Designing a minibinder against dephospho-CoA kinase

This site on dephospho-CoA kinase from Lactobacillaceae mixes nonpolar side chains with charged ones of both signs. The chemical problem is to cover such a surface while making up for the water that its polar groups lose. Our binder has 84 residues and four helices. Every structure here, like every gain, loss or tie in binding, is computed rather than measured.

Target sequence: MTKIVGLTGGIATGKTTVSNILRQAGIPVIDADQVARQVQTPDSVGLTRIVKVFGPKVLLPTGELNRPALAKIVFNDKEALKKLNEILQPLIYDAIFVQADTLKKQGIPLVVLDVPLLFEQHYDEDCDYVVVVYTDPQTQLKRLMARDHCSKKEAQARIAAQMPLSEKEARADFKINNNGDQVALQKQVASLINQLKAK

Starting binder: MSKKETILEMLKDLAESVSYQKPGKIDASMVKFVFLYLPDEDLSTEERLQMAKDAIEALEKNGGNEDIIKLLKLYLKDAERVAQ

Structure prediction before any mutation:
């Protein structure tokens, strides 16, 4: 039976690296960013509905969505922002799980959802399992400082502005430790794949 | 990681922080929706940074959460530095 698995992590804990290792191992990973783009293409229901609400001024000459123009409209109009969310959120949510269901019908044993806001947007409620990518606090802090070129104080503030990693760990069914090197991470992902397939 | 990839990760982290903080007067999930779900592959780094500036301006005009606005400004300052 196909397992639908939500993948999450903390700031700078390496979720993207895990997602890439899963893909390289042949595990389908549904990327919410790509799904969001797909529901807004020129032939899509999403773009058709957006144009109906906002008019053709939100289109580029190519027929593609002018995203900066749309953003400017919705940032200055609370009702426009509400209408945009009512169009896109359900389309993106539904499209993610339609893609997962297609893979399920093909007999694929494991499908991973790489979605932002896994808990905050309740994607976890429709997953069979949740996996968190985590590090210890010192590793997270050092990696964030290096990535963002920020001070320790700034990095600590950014970590504190998000759901605590310990809370994500407590809500997850499985954890991946990314304190070590690439080889150690690949071994943990391989072990996870075997555990998930055995469920 | 490229400068573009770093800035994209920073903006995604920012969107997650805004969602967690639940800022009140502007639906934070809607603003994060624009950052996260408007396709990033077609936007230049300059366009992404401009959208972030416009979001901050909108929050200031519409009584957004002051702590969230401060966080957005700090991220934007660092993202602009990375882009140089």
């Amino acid at each position: 039976m196909t397992k639908i698995v939500g993948l999450t992590g903390g700031i700078a804990t390496g979720k993207t690296t895990v997602s890439n290792i899963l893909r390289q191992a042949g595990i389908p990973v549904i990327d919410a960013d790509q799904v969001a783009r797909q529901v807004q293409t020129p032939d899509s229901v999403g773009l058709t509905r957006i144009v109906k609400v906002f008019g053709p001024k939100v289109l580029l000459p190519t027929g593609e969505l002018n995203r900066p123009a749309l953003a400017k409209i919705v940032f200055n109009d609370k009702e426009a922002l509400k209408k945009l969310n009512e169009i896109l959120q359900p389309l993106i949510y539904d499209a993610i799980f339609v893609q997962a269901d297609t893979l399920k019908k093909q007999g694929i044993p494991l499908v991973v959802l790489d979605v932002p806001l896994l808990f905050e947007q309740h994607y976890d409620e429709d997953c069979d399992y949740v996996v968190v990518v985590y590090t210890d606090p010192q590793t997270q802090l050092k990696r964030l400082m290096a990535r963002d070129h920020c001070s320790k104080k700034e990095a600590q503030a950014r970590i504190a502005a998000q759901m605590p990693l310990s809370e994500k760990e407590a809500r997850a069914d499985f954890k991946i430790n990314n304190n070590g090197d690439q080889v150690a991470l690949q071994k943990q992902v391989a072990s996870l794949i075997n555990q998930l397939k055995a469920k | 990681m490229s400068k573009k990839e770093t800035i994209l990760e920073m903006l995604k982290d920012l969107a997650e922080s805004v969602s967690y903080q639940k800022p009140g007067k502007i639906d934070a999930s809607m603003v994060k929706f624009v950052f996260l779900y408007l396709p990033d592959e077609d936007l230049s780094t300059e366009e992404r940074l401009q959208m972030a500036k416009d979001a901050i301006e909108a929050l200031e005009k519409n009584g957004g959460n002051e702590d969230i606005i401060k966080l957005l400004k700090l991220y934007l300052k660092d993202a602009e530095r990375v882009a140089q």

Each mutant is made from and compared with the baseline, the best design so far. Residues belong to the binder unless marked as the target's.

1. The binder is changed by Asp13Thr, Phe33Asn, Leu38Met and Tyr75Ser. Asp13 forms a salt bridge with target Arg147, Phe33 grazes target Asn85, and Leu38 and Tyr75 lie against target Arg67 and Arg158, respectively. What follows for predicted binding is severe impairment. No reliable bound structure emerges, so contacts cannot tell us which substitution is responsible.

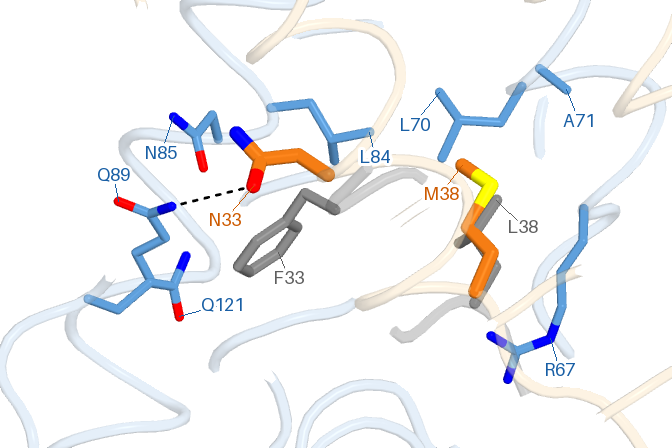
Phe33Asn and Leu38Met with target Arg67, Leu84 and Asn85; old side chains are gray, new ones orange and target residues blue. Only one of the repeated predictions is pictured each time, with dashes for its possible hydrogen bonds; the discussion ignores those that don't recur across predictions.

2. Consider Met1Glu, Tyr20Ser, Met30Arg and Phe33Val. Met1 touches target Arg147, Tyr20 covers target Ala161 through Met163, Met30 meets target Leu81, and Phe33 brushes target Asn85. My read of the prediction: probably a large loss in affinity. The binder's placement becomes uncertain, perhaps because so much nonpolar surface disappears at once.

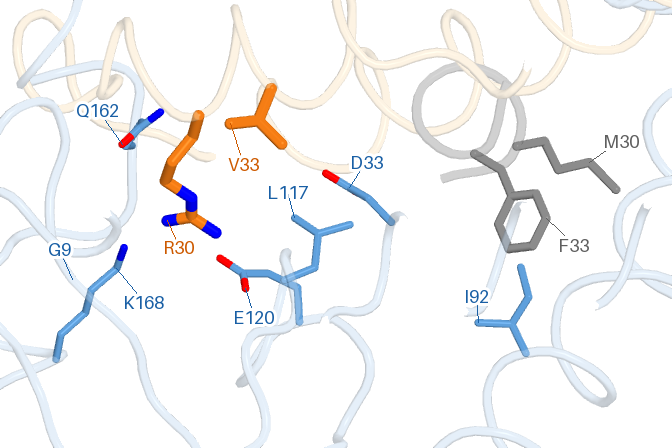
Phe33Val and Met30Arg, overlaid on the baseline pose, with target Asp33, Ile92 and Leu117.

3. This mutant combines Met10Trp, Met30Phe, Leu43Asp and Ala55Leu. The original residues contact target Asp148, Leu81, Pro68 and Phe75, respectively. With these substitutions, the binder is expected to bind less tightly. Trp10 adds a hydrogen bond to target Asp148 and Phe30 reaches target Phe75, but Val34 loses that ring and Asp43 has no lasting partner. The lost packing may outweigh the additions.

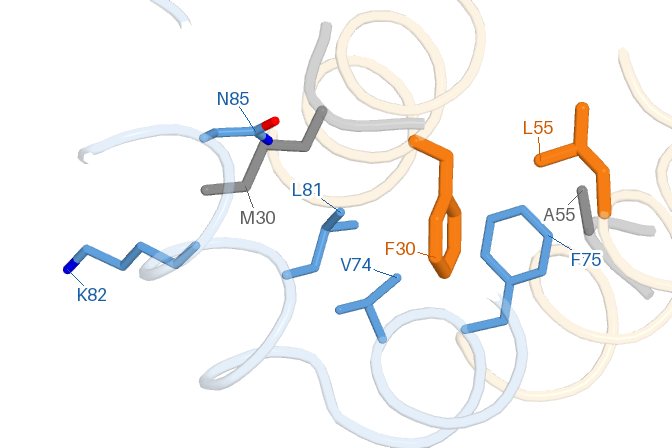
Met30Phe and Ala55Leu with target Val74, Phe75 and Leu81.

4. Take Met1Val, Asp13Thr, Glu16Ala and Tyr20Gln. Met1 and Asp13 engage target Arg147, while Asp13, Glu16 and Tyr20 all reach target Gln162. Following these substitutions, the modelled binder holds the target far more weakly. It has no dependable pose, possibly because three neighbors on one face of helix 1 change together.

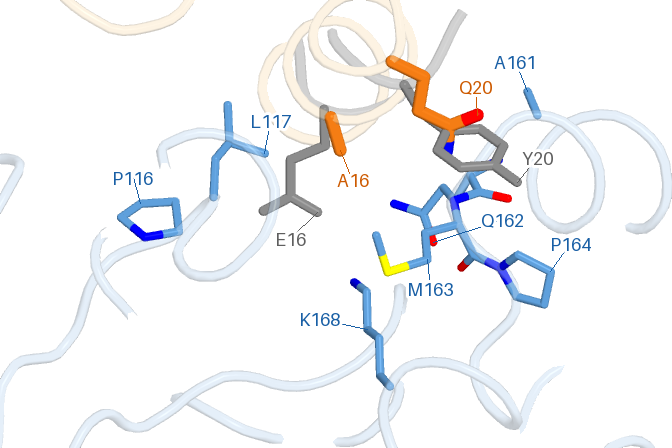
Tyr20Gln and Glu16Ala with target Leu117, Gln162 and Met163.

5. Now try Asp13Tyr, Ala15Ile, Leu38Trp and Asp54Val. Asp13 pairs with target Arg147, Ala15 skims target Leu117, and Leu38 and Asp54 rest against target Arg67 and Phe75. Compared with the baseline, this mutant shows a large loss of predicted affinity. Its position is unresolved; a lost salt bridge and added bulk are both plausible causes.

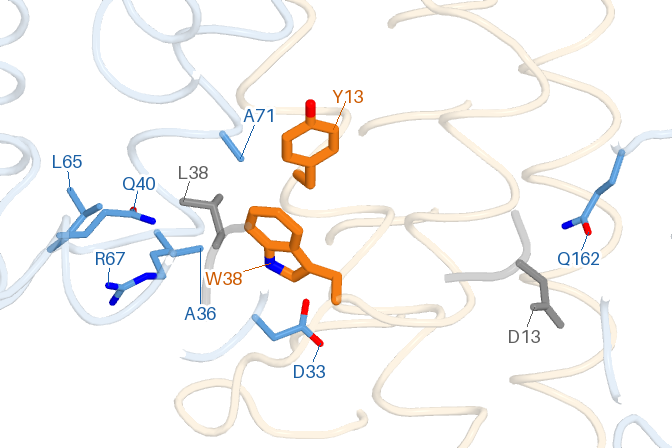
Asp13Tyr and Leu38Trp, overlaid on the baseline pose, with target Gln40, Arg67 and Gln162.

6. The binder receives Ser19Asn, Gln21Val, Leu36Asn and Ala55Ile. Ser19 touches target Leu117, Gln21 hydrogen-bonds to the backbone of target Ala161, Leu36 covers target Pro116 and Leu117, and Ala55 meets target Phe75. The computed consequence is greatly impaired binding. Asn19, Val21 and Ile55 keep their neighbors, but Val21 lacks the hydrogen bond, Asn36 makes only glancing contacts, and Tyr37 loses target Ile92. Putting a polar amide on a nonpolar patch may contribute.

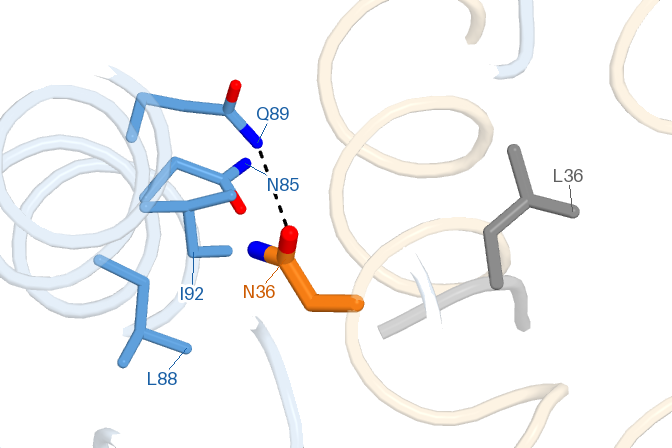
Leu36Asn, with the baseline overlaid on the mutant's pose, and target Asn85, Leu88, Gln89 and Ile92.

7. Met1Phe alters the terminal residue, which leans on target Arg147. I read the prediction as probably no real difference in affinity. Phe1 lies against target Thr16 instead, apparently an even trade, and we keep methionine.

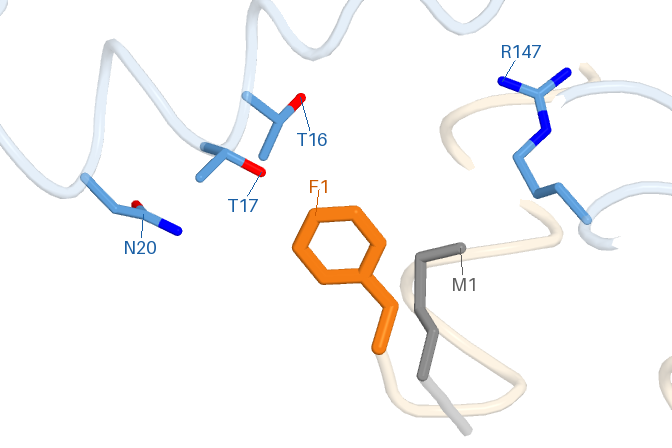
Met1Phe with target Thr16 and Arg147.

8. Met1His replaces the same neighbor of target Arg147 with a polar ring. The binder is expected to bind about as tightly, so the baseline stands. His1 finds no steady partner, while Glu9 gains a salt bridge to target Arg147. Position 1 seems to contribute little.

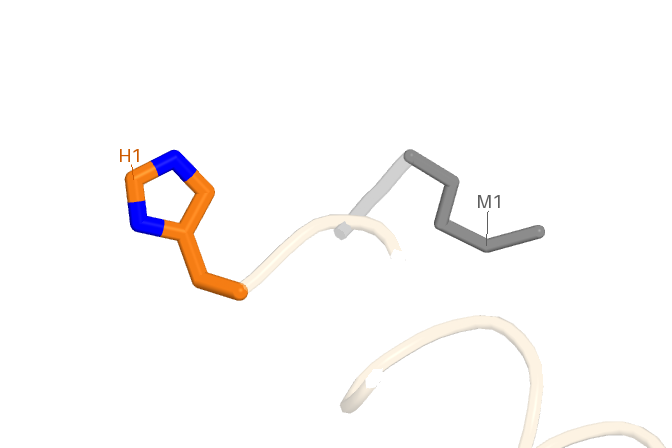
Met1His, with the baseline overlaid on the mutant's pose.

9. Arg81Glu reverses a charge in helix 4, where arginine only grazes target His149. Following this substitution, predicted binding is about as strong as before. Glu81 makes no persistent contact, suggesting that little is at stake here in this baseline. Arginine stays.

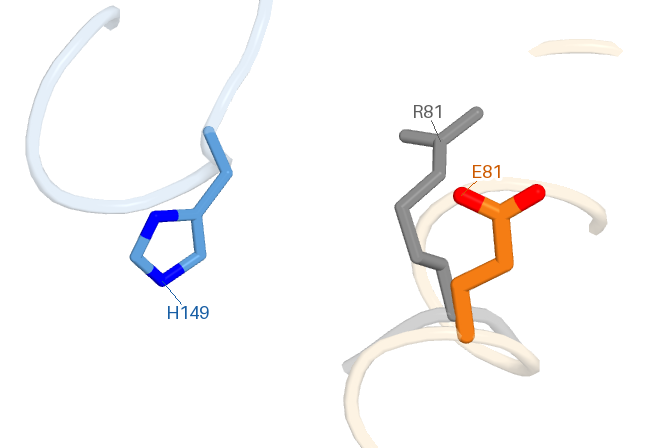
Arg81Glu with target His149.

10. Asp78Val removes a helix 4 carboxylate that pairs with target Arg158 and sits near target Glu154. Relative to the baseline, the mutant shows a large gain in predicted affinity and becomes the new baseline. Val78 nestles against target Cys150 and Glu154, while Leu71 and Leu74 gain contacts with target Ala161 and Glu154, respectively. Relieving repulsion between the two acids probably lets the helix settle closer, repaying the lost salt bridge.

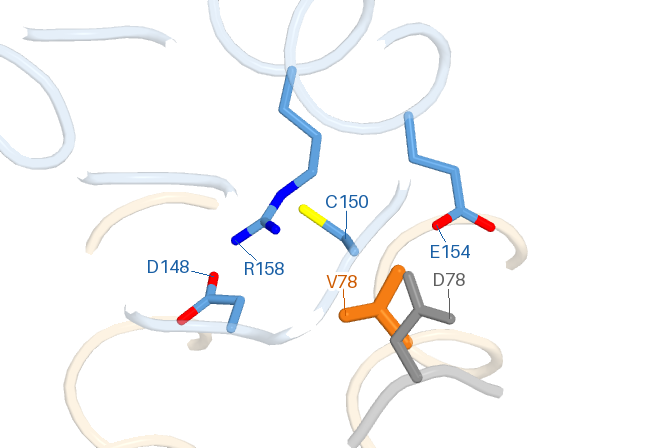
Asp78Val with target Cys150, Glu154 and Arg158.

11. The binder is changed by Lys12Arg, at a helix 1 salt bridge to target Asp33. No net effect on computed binding follows. Arginine makes the same bridge, so either cation seems adequate, and we retain lysine.

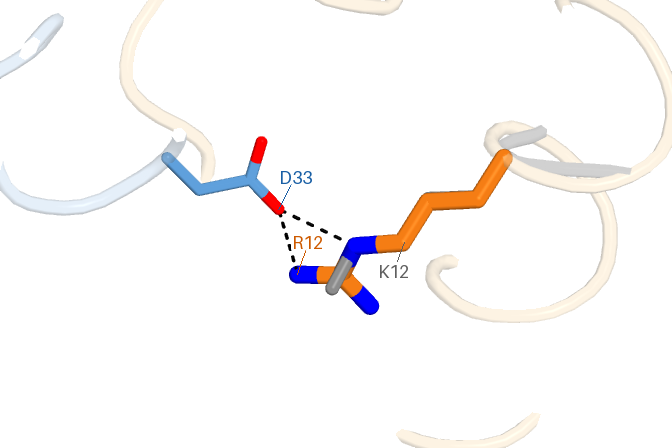
Lys12Arg with target Asp33.

12. Consider Lys4Ala, Phe33Met, Arg48Leu and Glu66Pro. Only Phe33, in helix 2, has steady contacts, now with target Leu84, Asn85 and Leu88. My read of the prediction: probably a gain in affinity, and all four substitutions enter the baseline. Met33 keeps those partners and adds target Leu81, while Asp13 gains a salt bridge to target Arg158. Flexible methionine may fit this patch better than a rigid ring, although the other three, still without steady contacts, could act through the fold.

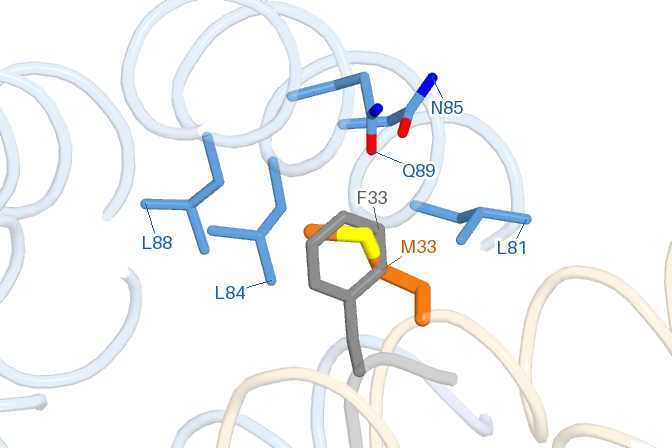
Phe33Met with target Leu81, Leu84, Asn85 and Leu88.

13. This mutant carries Glu16Ser, Leu38Tyr, Glu41Tyr and Arg81Ala. Glu16, Glu41 and Arg81 now form salt bridges with target Lys168, Arg37 and Glu154, respectively, and Leu38 sits among target Leu70, Ala71 and Leu84. The binder is expected to bind far less tightly. No trustworthy complex results; losing three ion pairs or crowding the leucine's niche could each be responsible.

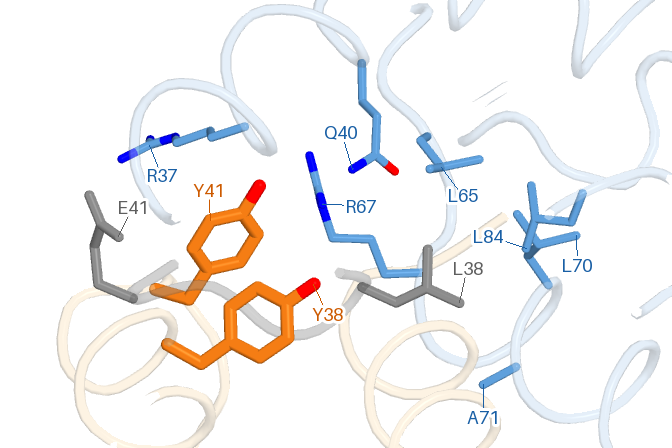
Leu38Tyr and Glu41Tyr, overlaid on the baseline pose, with target Arg37, Leu70 and Leu84.

14. Arg81Pro alone replaces the arginine paired with target Glu154. Following it, the modelled binder binds much more weakly. Pro81 has no stable partner, and Met1, Thr6 and Glu9 lose packing at target Arg147 and Asp148. Glutamate is tolerated here in mutant 9, whose baseline lacks this salt bridge, so the cost may reflect the lost bridge, proline's disruption of the helix, or both.

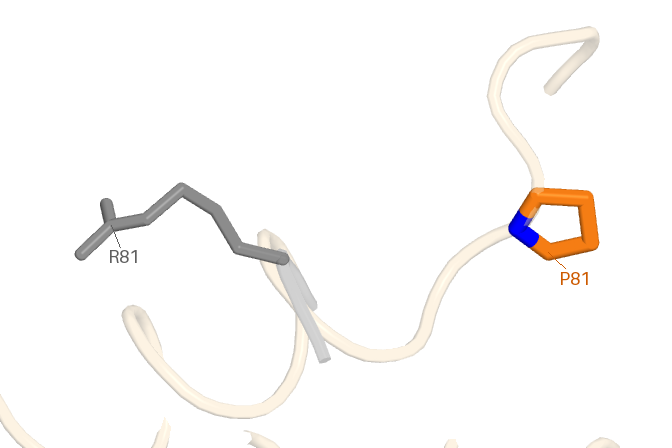
Arg81Pro, with the baseline overlaid on the mutant's pose.

15. Take Met10Glu, Met33Glu, Ala55Trp and Lys77Tyr. Met10 touches target Asp148, Met33 the target's leucine patch, and Ala55 target Phe75; Lys77 pairs with target Glu154. Against the baseline, this mutant shows a steep loss of predicted affinity. It cannot be placed with confidence. Carboxylates beside an acid and among leucines are likely liabilities, though neither is tested alone.

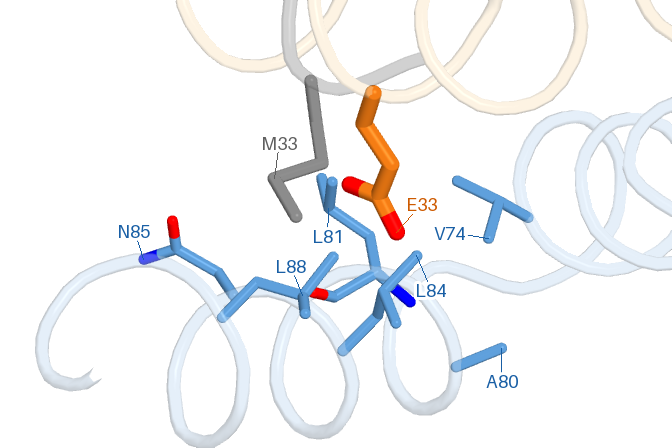
Met33Glu, overlaid on the baseline pose, with target Leu81, Leu84 and Leu88.

16. The binder receives Tyr20Arg, Asp40Pro, Leu43Met and Leu71Val. Tyr20 covers target Gln162 through Pro164, Asp40 pairs with target Arg67, Leu43 meets target Pro68, and Leu71 skims target Ala161. What follows is a major impairment of computed binding. Arg20 hydrogen-bonds to the backbone of target Gln162 and Met43 keeps packing, but Pro40 and Val71 lack steady partners, and Gln21 releases target Ala161. The new bond probably cannot offset the missing ring and salt bridge.

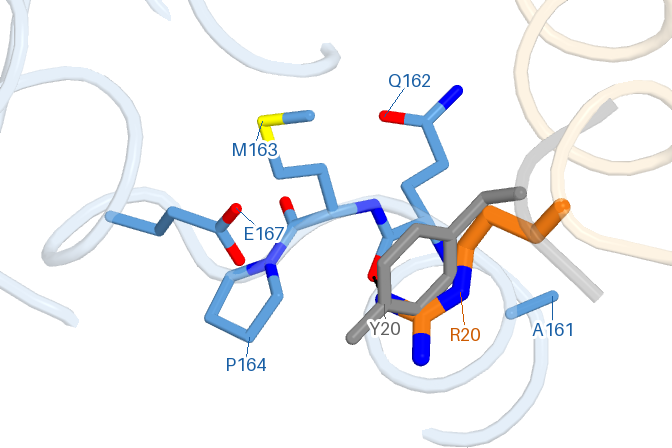
Tyr20Arg with target Gln162, Met163 and Pro164.

17. Now try Lys12His, Phe35Leu, Tyr37Val and Val78Tyr. Lys12 pairs with target Asp33, Phe35 touches target Phe75, Tyr37 hydrogen-bonds to target Gln89 and Gln121, and Val78 meets target Cys150 and Glu154. My read of the prediction: probably a large drop in affinity. His12 hydrogen-bonds to target Asp33 and Tyr78 retains its packing, but Leu35 disengages and Val37 scarcely reaches the target. Shortening both helix 2 aromatics is a plausible, unisolated cause.

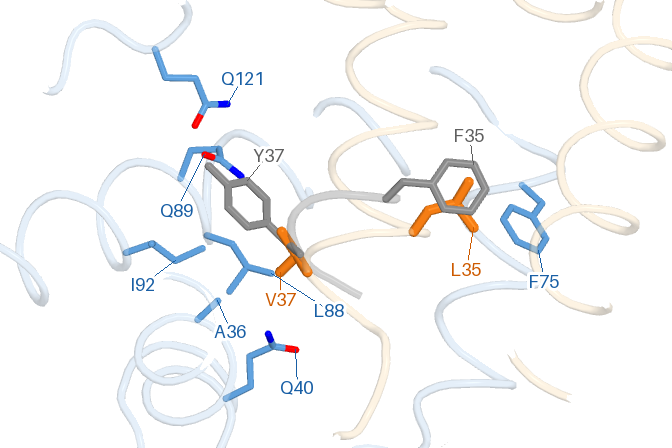
Tyr37Val and Phe35Leu with target Phe75, Gln89, Ile92 and Gln121.

The best design carries Lys4Ala, Phe33Met, Arg48Leu, Glu66Pro and Asp78Val. Its interface is modelled with confidence, and it is predicted to bind far better than the starting binder.

Final sequence: MSKAETILEMLKDLAESVSYQKPGKIDASMVKMVFLYLPDEDLSTEELLQMAKDAIEALEKNGGNPDIIKLLKLYLKVAERVAQ

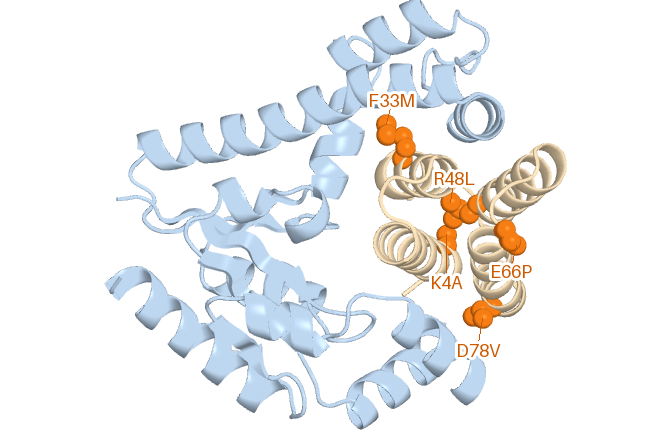
The whole final complex, with the target pale blue, the binder pale orange and the substituted side chains as orange spheres.

What does this target want? Most clearly, the predictions favor valine over an acid at position 78, beside target Cys150 and Glu154, with Lys77 and Arg81 supplying positive charge nearby. On helix 1, position 12 accepts lysine or arginine opposite target Asp33.

The remaining preferences are less certain because they rest on combined substitutions. The predictions favor acids at 13 and 16, facing target Arg147, Arg158 and Lys168, and tyrosine at 20 along target Gln162 through Pro164. Around helix 2, they favor nonpolar Met33 and Leu38 near target Leu84, Phe35 against target Phe75, and Leu36 over target Pro116 and Leu117, with Tyr37 reaching the target's glutamines. They argue against proline at 81, polar groups on the leucine patches, and removing several salt bridges or aromatic contacts at once.